Designing a nanobody against Smed_3545

How can one binder cover exposed hydrophobic side chains, satisfy the charges beside them and find partners for bare backbone groups? That is the problem posed by this site on Smed_3545, a UPF0102 protein from Sinorhizobium medicae, where a helix carrying both aromatic and acidic residues lies near a strand that runs into the C-terminal tail.

Target sequence: MKAERSDDLKLKALKRGHLAEYRAALCLILKGYRIVAMRYRTRLGEIDIIARRGDLIACVEVKARRSFDDAIFAVSSTAQRRIRAASEVWLSRQGDFHRLSLRYDIVAVMPWRWPRHLTDAF

Starting nanobody: EVQLLESGGGEVQPGGSLRLSCAASGFTLSDYLMSWYRQAPGKQREWVSIISSRGRTKYAESVKGRFTISRDNAKNTLYLQMSSLRAEDTAVYYCARTDDDYRAFGGISYYYWGQGTLVTVKP

Folding the sequences together gives this model.
């Protein structure tokens, strides 16, 4: 299937070299977020993107998949725990942590379509 | 127009069970990503569970194994079966429909919300 093979090649390209994360960051920037960190790593876990808008901190998991459903359901319970743990580490290092609210989001990156941002996803 | 009406909330003892219902009108429920959220007094709203148009389900870690999301397409109704209830499950529960607007910049997902139904788990 020509279209299916093209989607598969595009999806592989999105996953390689972190192109999906850059597309997700662009989506967030255009929605008024400031990117605070990319690939934030701790001993307890990793967050693909930390973005801020006002006092709101979006801890974003990026998934490159063929469909929105596939992306949403690709975020495992283990990933959720690790992202939450890493977010608490990040928050503890902020001087204004009392004012900040954490939210956990998914950005789905799909071949040939603009990313979709599901807020408050986990 | 799009309307969501939650029901089935009430008081229950720890370890008890409740079944919440969300009657949908103005759209076909099975065509959309549908979710349950909850908000405890003085806290931020938190995600509880989601069911996709294909029927795939996912749960917050805090409720996994205790809550079951389902739907009845013939009745156009979303359900949340809650069991082994705990004091920390006390909250107003909301059902939500997530829409896509591909015309919106960034492919924005947005929500239609019900008014909520209160669940109280007594100590």
């Amino acid at each position: 299937m020509k279209a299916e093979r093209s989607d598969d090649l595009k999806l592989k390209a999105l996953k390689r070299g972190h192109l999906a994360e850059y597309r997700a960051a662009l989506c967030l920037i255009l929605k008024g977020y400031r990117i605070v960190a990319m690939r934030y790593r701790t001993r307890l876990g990793e967050i693909d993107i930390i973005a801020r808008r006002g006092d709101l901190i979006a801890c974003v998991e990026v998934k490159a998949r063929r469909s929105f459903d596939d992306a949403i359901f690709a975020v495992s319970s283990t990933a959720q725990r690790r992202i939450r743990a890493a977010s608490e580490v990040w928050l503890s290092r902020q001087g204004d942590f009392h004012r900040l609210s954490l939210r956990y989001d998914i950005v789905a990156v799909m071949p040939w379509r603009w990313p979709r941002h599901l807020t408050d996803a986990f | 127009e799009v309307q969501l009406l939650e029901s089935g909330g009430g008081e229950v003892q720890p370890g008890g069970s409740l079944r919440l219902s969300c009657a949908a009108s103005g759209f076909t429920l099975s065509d959309y990503l549908m979710s349950w959220y909850r908000q405890a007094p003085g806290k931020q709203r938190e995600w509880v569970s989601i069911i996709s148009s294909r029927g795939r389900t996912k749960y917050a870690e805090s409720v996994k194994g205790r809550f079951t999301i389902s739907r009845d397409n013939a009745k156009n109704t979303l359900y949340l079966q809650m069991s082994s209830l705990r004091a920390e499950d006390t909250a107003v529960y909301y059902c939500a429909r997530t829409d896509d607007d591909y015309r919106a910049f960034g492919g924005i997902s947005y929500y239609y919300w019900g008014q909520g139904t209160l669940v109280t788990v007594k100590p």

Numbering is sequential along each chain, not by an antibody scheme, and residues belong to the nanobody unless assigned to the target. Every structure and effect described here comes from computational prediction, not measurement. Each candidate is made from, and compared with, the best design so far, called the template.

Candidate 1 combines S53→R, K58→L and F105→M. In CDR2, S53 grazes target D69, while K58 rests on target F73 and hydrogen-bonds to the target backbone at I72 and V75. F105, in CDR3, lies against target L30. The predicted effect is negative, and the template stays. No reliable pose emerges, so the cause is uncertain, although leucine cannot supply lysine's side-chain hydrogen bonds.

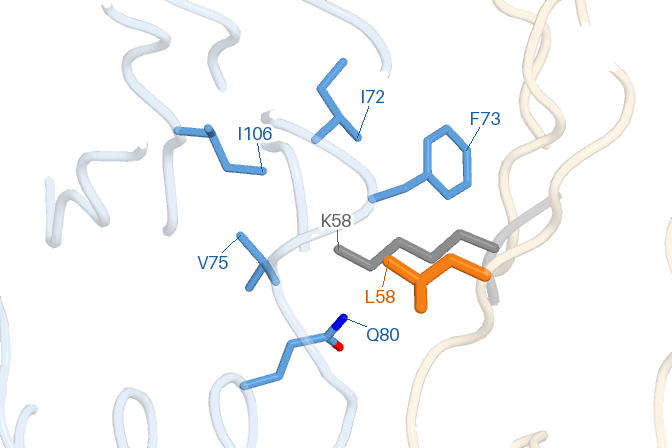
K58→L with target I72, F73 and V75, with the old side chain gray, the new one orange and target residues blue, as in all close-ups. These views use one predicted model apiece and draw its polar contacts as dashes; some don't hold up in repeat predictions, and the text doesn't count them.

Candidate 2 carries Y102→P, F105→L and S109→Y in CDR3. Y102 leans on target R116, F105 on target L30, and S109 just reaches target H117. Predicted affinity probably decreases, so the template is kept. Y109 hydrogen-bonds to target K31 and H117, but P102 and L105 have no lasting contacts, the pose shifts, and R54 loses its salt bridge to target D70. These losses may outweigh the gains.

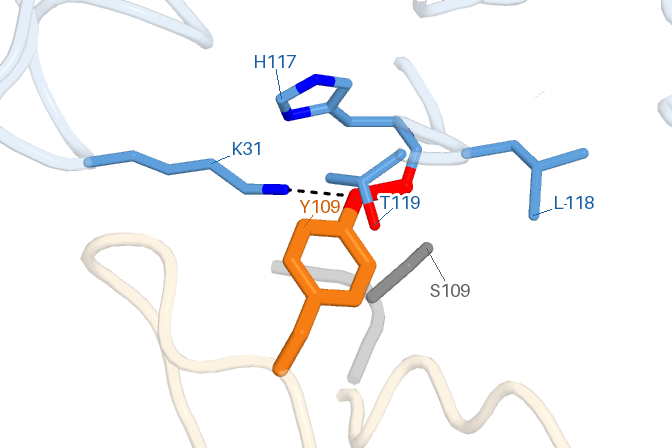
S109→Y with target K31, H117 and T119, the old binder overlaid on the new pose.

Candidate 3 makes the CDR3 mutations T98→A, Y102→R and F105→P. T98 brushes target L118, while the two aromatic rings meet target R116 and L30. The set is computed to be favorable and becomes the template. None of the new side chains makes much contact, but A104 now meets target K31, I108 target R116, and R54 target D69. The benefit may be indirect, through a reshaped loop.

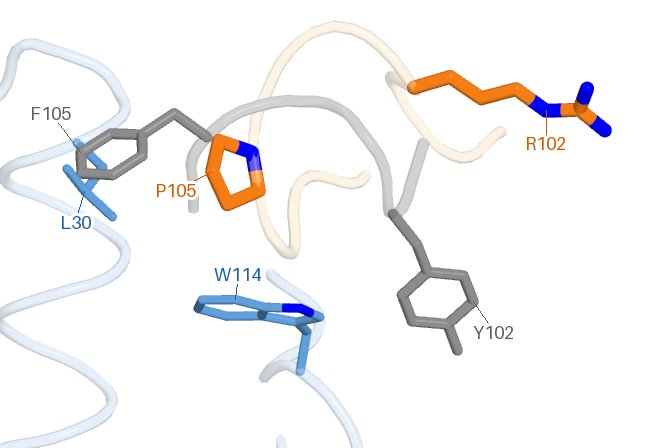
Y102→R and F105→P with target L30 and W114, the old binder overlaid on the new pose.

Candidate 4 introduces K58→W, A98→Y and D100→Y. K58 bonds to the backbone around target F73, A98 grazes target L118, and D100, in CDR3, forms a salt bridge with target R116. These mutations are expected to reduce affinity greatly and are dropped. The complex cannot be modelled with confidence. Added bulk and the removal of charged partners are both plausible causes.

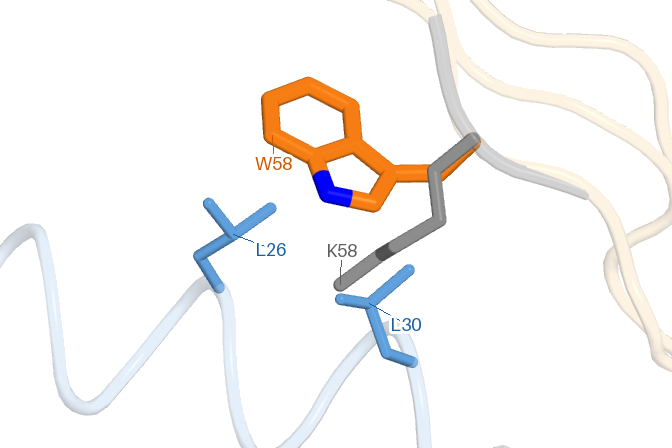
K58→W with target L26 and L30, the old binder overlaid on the new pose.

Candidate 5 alters CDR3 with A104→Y, P105→F and I108→N. A104 contacts target K31, which P105 only skims. I108 sits against target F68, R116 and L118 and pairs its backbone with target H117. Predicted affinity is essentially unchanged, and the template stays. N108 disengages, while Y104 and F105 settle on target L30 and Y104 also reaches target W114. New hydrophobic contacts may offset the lost ones.

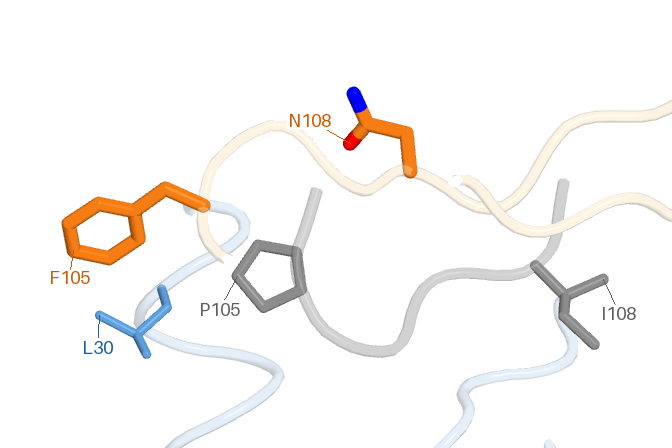
I108→N and P105→F with target L30, the old binder overlaid on the new pose.

Candidate 6 pairs R54→S with K58→R in CDR2. R54 forms salt bridges with target D69 and D70, and K58 bonds to the target backbone at I72 and V75. The pair is predicted to improve binding and is carried forward. S54 only grazes target D69. R58 stays on target F73 but now links the backbones of target I72 and A121, and L33, in CDR1, gains contact with target I72. Arginine's broad guanidinium group may suit the gap between helix and tail, though the two mutations are not tested separately.

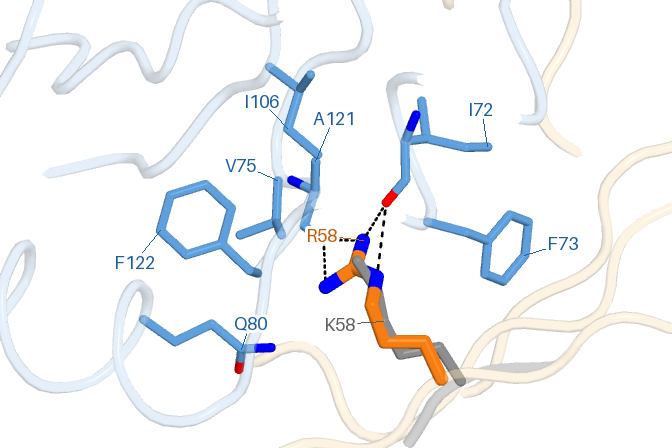
K58→R with target I72, F73, V75 and A121.

Candidate 7 brings A104→G, P105→L and Y110→W to CDR3. P105 lies on target L30 in this template, and the other two have no stable contact. Predicted affinity increases, making this the template. L105 rests against target K31, and its backbone bonds to target W114. W110 covers target L118 and bonds to the target backbone at T119 and D120, while I108 and S109 add hydrogen bonds to target T119. The loop seems to follow the strand more closely, perhaps helped by an indole that offers both a broad surface and a hydrogen-bond donor.

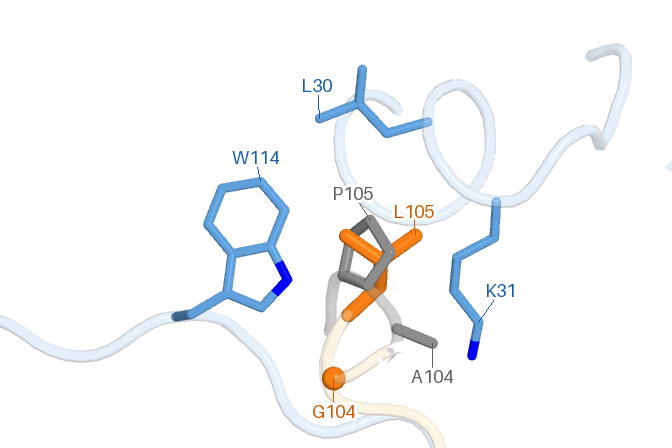
P105→L and A104→G with target L30, K31 and W114.

Candidate 8 tests S52→Y, L105→F and G106→D. S52, in CDR2, bonds to target D69 beside target F73. L105 engages target K31 and W114, and G106 pairs backbone to backbone with target H117. The combination is computed to be strongly unfavorable and is set aside. There is no trustworthy pose to inspect, but all three side chains grow at contact positions, so crowding is possible.

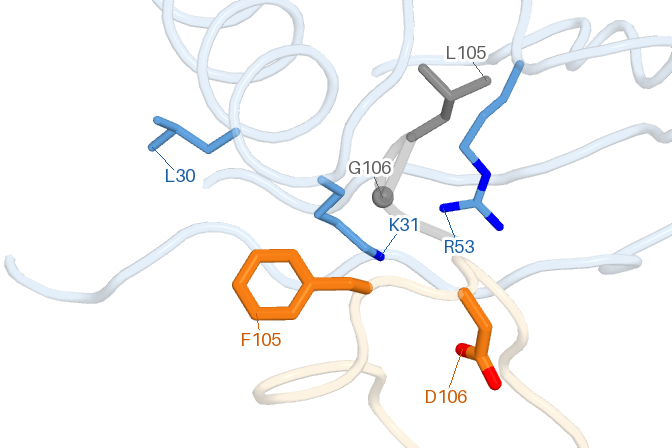
L105→F and G106→D with target L30, K31 and R53, the old binder overlaid on the new pose.

Candidate 9 replaces adjacent CDR3 glycines through G106→H and G107→L. G106 pairs with the backbone of target H117, and G107 lightly touches target K31 and H117. This is predicted to impair binding, leaving the template in place. The backbone bond survives, H106 meets target R116, and L107 meets target H117 and T119. These contacts do not explain the result; the loop may need shapes that glycine adopts most easily.

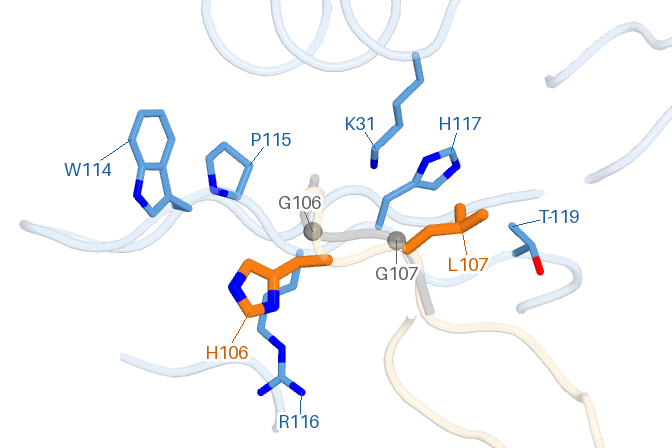
G106→H and G107→L with target R116, H117 and T119.

Candidate 10 joins R58→K to Y111→G. R58 links target I72 and A121, whereas Y111, in CDR3, has no persistent target contact. Predicted affinity decreases sharply, and neither mutation is kept. K58 bonds to target V75 in place of A121, L33 leaves target I72, and S109 loses its bond to target T119. Breaking the link to the tail may contribute, and Y111 may support the loop from within.

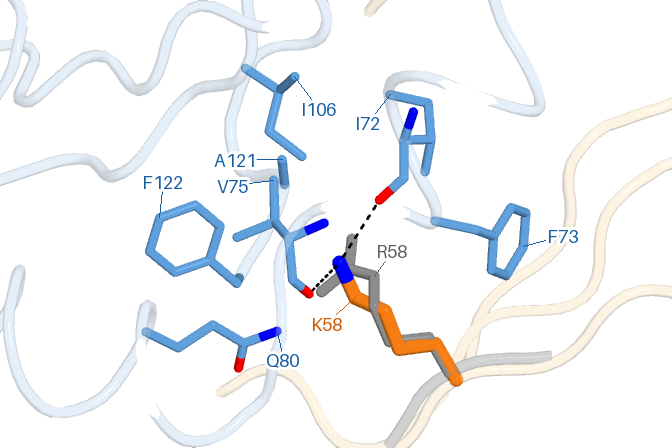
R58→K with target I72, F73, V75 and A121.

Candidate 11 contains R56→K, T57→F and G106→N. In CDR2, R56 forms salt bridges with target D69 and D70 and lies on target F73, which T57 skims. G106 pairs with target H117. The predicted effect is negative, so the template stands. K56 keeps target D70 and F73 but loses the bridge to target D69, and F57 remains peripheral. N106 adds bonds to the target backbone at W114 and P115, which may not repay the loss of a salt bridge or of glycine's flexibility.

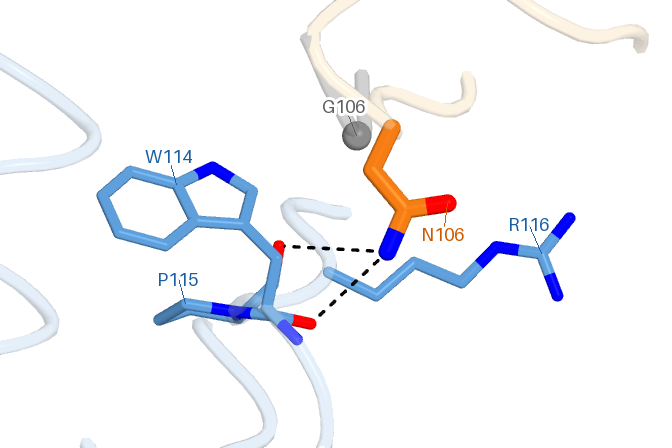
G106→N with target W114, P115 and R116.

Candidate 12 makes L105→G and I108→G. L105 contacts target K31 and W114. I108 lies against target F68 and L118 and pairs with the target backbone at H117 and T119. The mutations are expected to reduce affinity substantially and are not retained. Both glycines largely disengage, and G106 loses its bond to target H117. In this template, the hydrophobic side chains probably help hold the backbone in position for pairing.

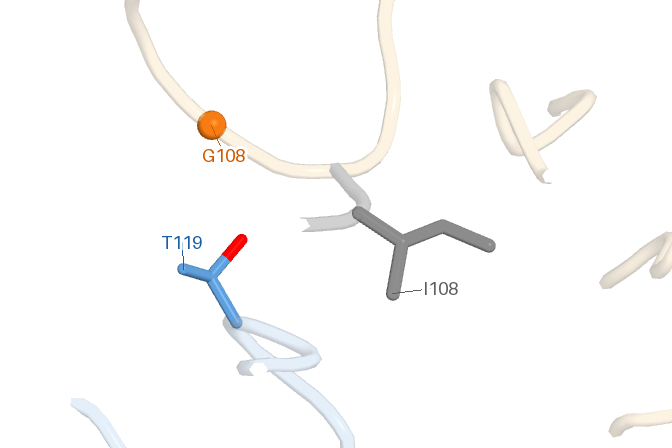
I108→G with target T119, the old binder overlaid on the new pose.

Candidate 13 combines S54→R, R58→K and D99→T. S54 now hydrogen-bonds to target D69, R58 spans target I72 and A121, and D99, in CDR3, has no stable partner on the target. The predicted effect is strongly negative, and the template holds. R54 hardly reaches target D69, K58 bonds to target V75 instead, and L105 slips off target K31. Both loops appear disturbed, but no single mutation can be blamed.

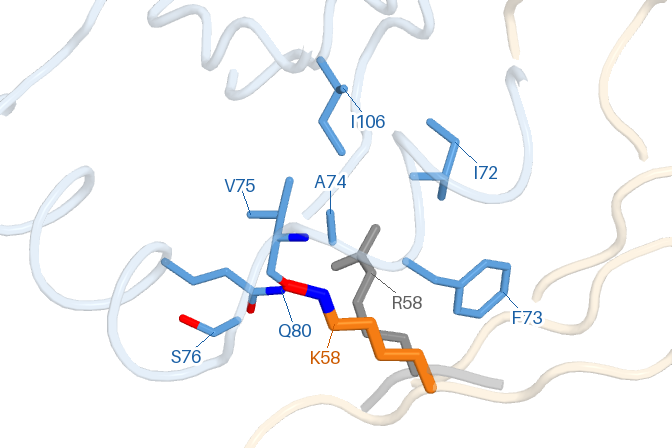
R58→K with target I72, F73 and V75.

Candidate 14 couples D31→S with R58→K. D31, in CDR1, makes no lasting target contact, while R58 joins the target's helix and tail. The pair is computed to be unfavorable and is dropped. K58 misses target A121, and L33 loses target F68 and I72. Since residue 31 stays out of the interface, this points toward a preference for arginine at 58.

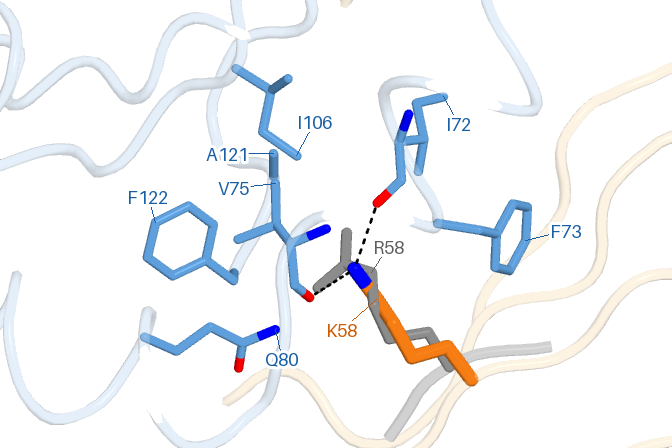
R58→K with target I72, V75 and A121.

Candidate 15 has R58→K, D100→E and R103→S. R58 bonds to target I72 and A121, D100 pairs with target R116, and R103, in CDR3, has no steady partner. Predicted affinity decreases, and the template is unchanged. E100 preserves the salt bridge and S103 stays free. The likelier cause is K58, which fails to reach target A121, with L33 again leaving target F68 and I72.

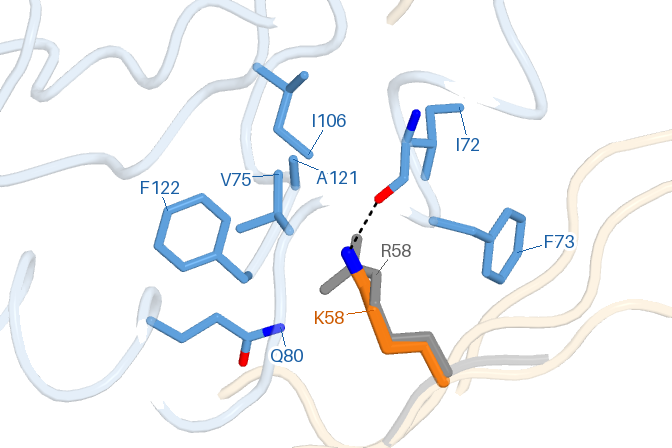
R58→K with target I72, F73 and A121.

Candidate 16 tries R56→Y and D100→E. R56 pairs with target D69 and D70 while resting on target F73, and D100 pairs with target R116. These mutations are predicted to impair binding and are left behind. E100 keeps its bridge, and Y56 lies against target D69 and F73 but offers no charge. This suggests that packing alone does not satisfy the acidic patch.

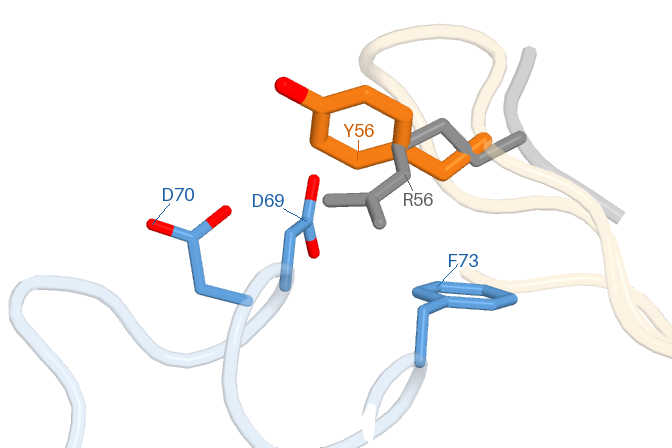
R56→Y with target D69, D70 and F73.

Candidate 17 applies R58→K and L105→P. R58 links target I72 and A121, and L105 engages target K31 and W114. A large decrease in affinity is predicted, so the template remains. K58 bonds instead to the target backbone at F73 and V75. P105 still touches target K31 but loses the backbone bond to target W114, perhaps because proline constrains the loop and has no amide hydrogen. Proline here belonged to an earlier predicted gain, so context likely matters.

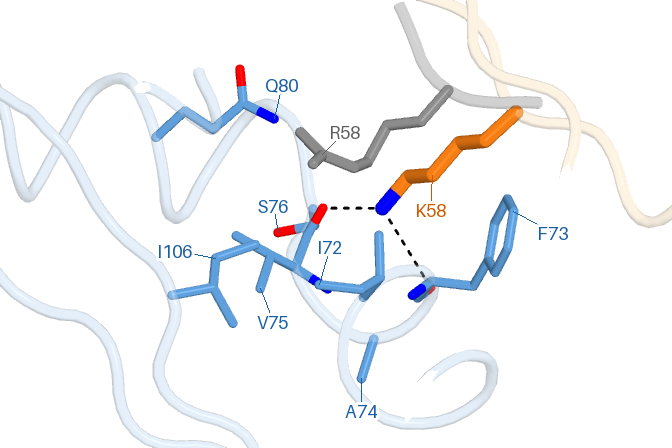
R58→K with target F73, A74 and V75.

Candidate 18 unites R58→K, L105→G and I108→G. R58 spans the target's helix and tail, L105 rests on target K31, and I108 on target F68 and L118. The set is computed to be highly unfavorable and is not adopted. K58 misses target A121, both glycines give up their predecessors' packing, and L33 leaves target F68, I72 and L118. G108 still pairs with target H117, suggesting that this backbone bond alone is insufficient.

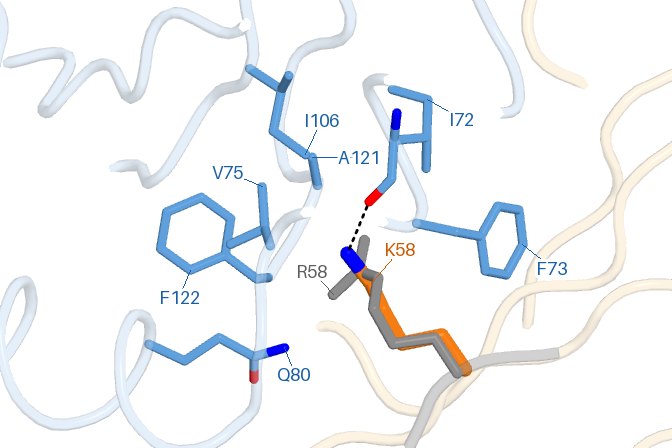
R58→K with target I72, F73, A121 and F122.

The best design overall is candidate 7, with a confidently modelled interface and predicted binding far better than the starting nanobody's. It carries R54→S, K58→R, T98→A, Y102→R, A104→G, F105→L (by way of proline) and Y110→W.

Final sequence: EVQLLESGGGEVQPGGSLRLSCAASGFTLSDYLMSWYRQAPGKQREWVSIISSSGRTRYAESVKGRFTISRDNAKNTLYLQMSSLRAEDTAVYYCARADDDRRGLGGISWYYWGQGTLVTVKP

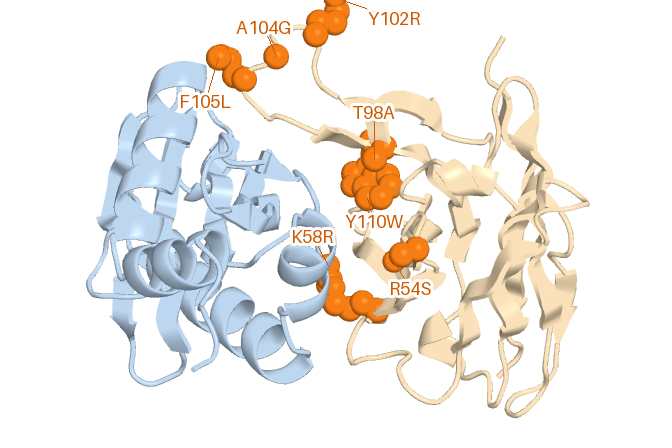
The final complex, with the target pale blue, the binder pale orange and side chains that differ from the start as orange spheres.

At the target's helix, the predictions favor arginine at 56, to pair with target D69 and D70, and at 58, to link the backbones of target I72 and A121. Both flank target F73, along with I50 and S52, and small polar side chains at 52 and 54 bond to target D69. L33 covers target F68, I72 and L118, while framework Y37 and W47 hold the tail.

Along the target's strand, the predictions favor a CDR3 that pairs backbone to backbone, with aliphatic side chains at 105 and 108, glycines between them and tryptophan at 110. Acidic residues at 100 and 101 meet target R116 and K31. The predictions argue against replacing either arginine, enlarging 52, 106 or 107, or cutting 105, 108 or 111 down to glycine. Because every candidate changes several residues at once, each of these single-position preferences remains an inference.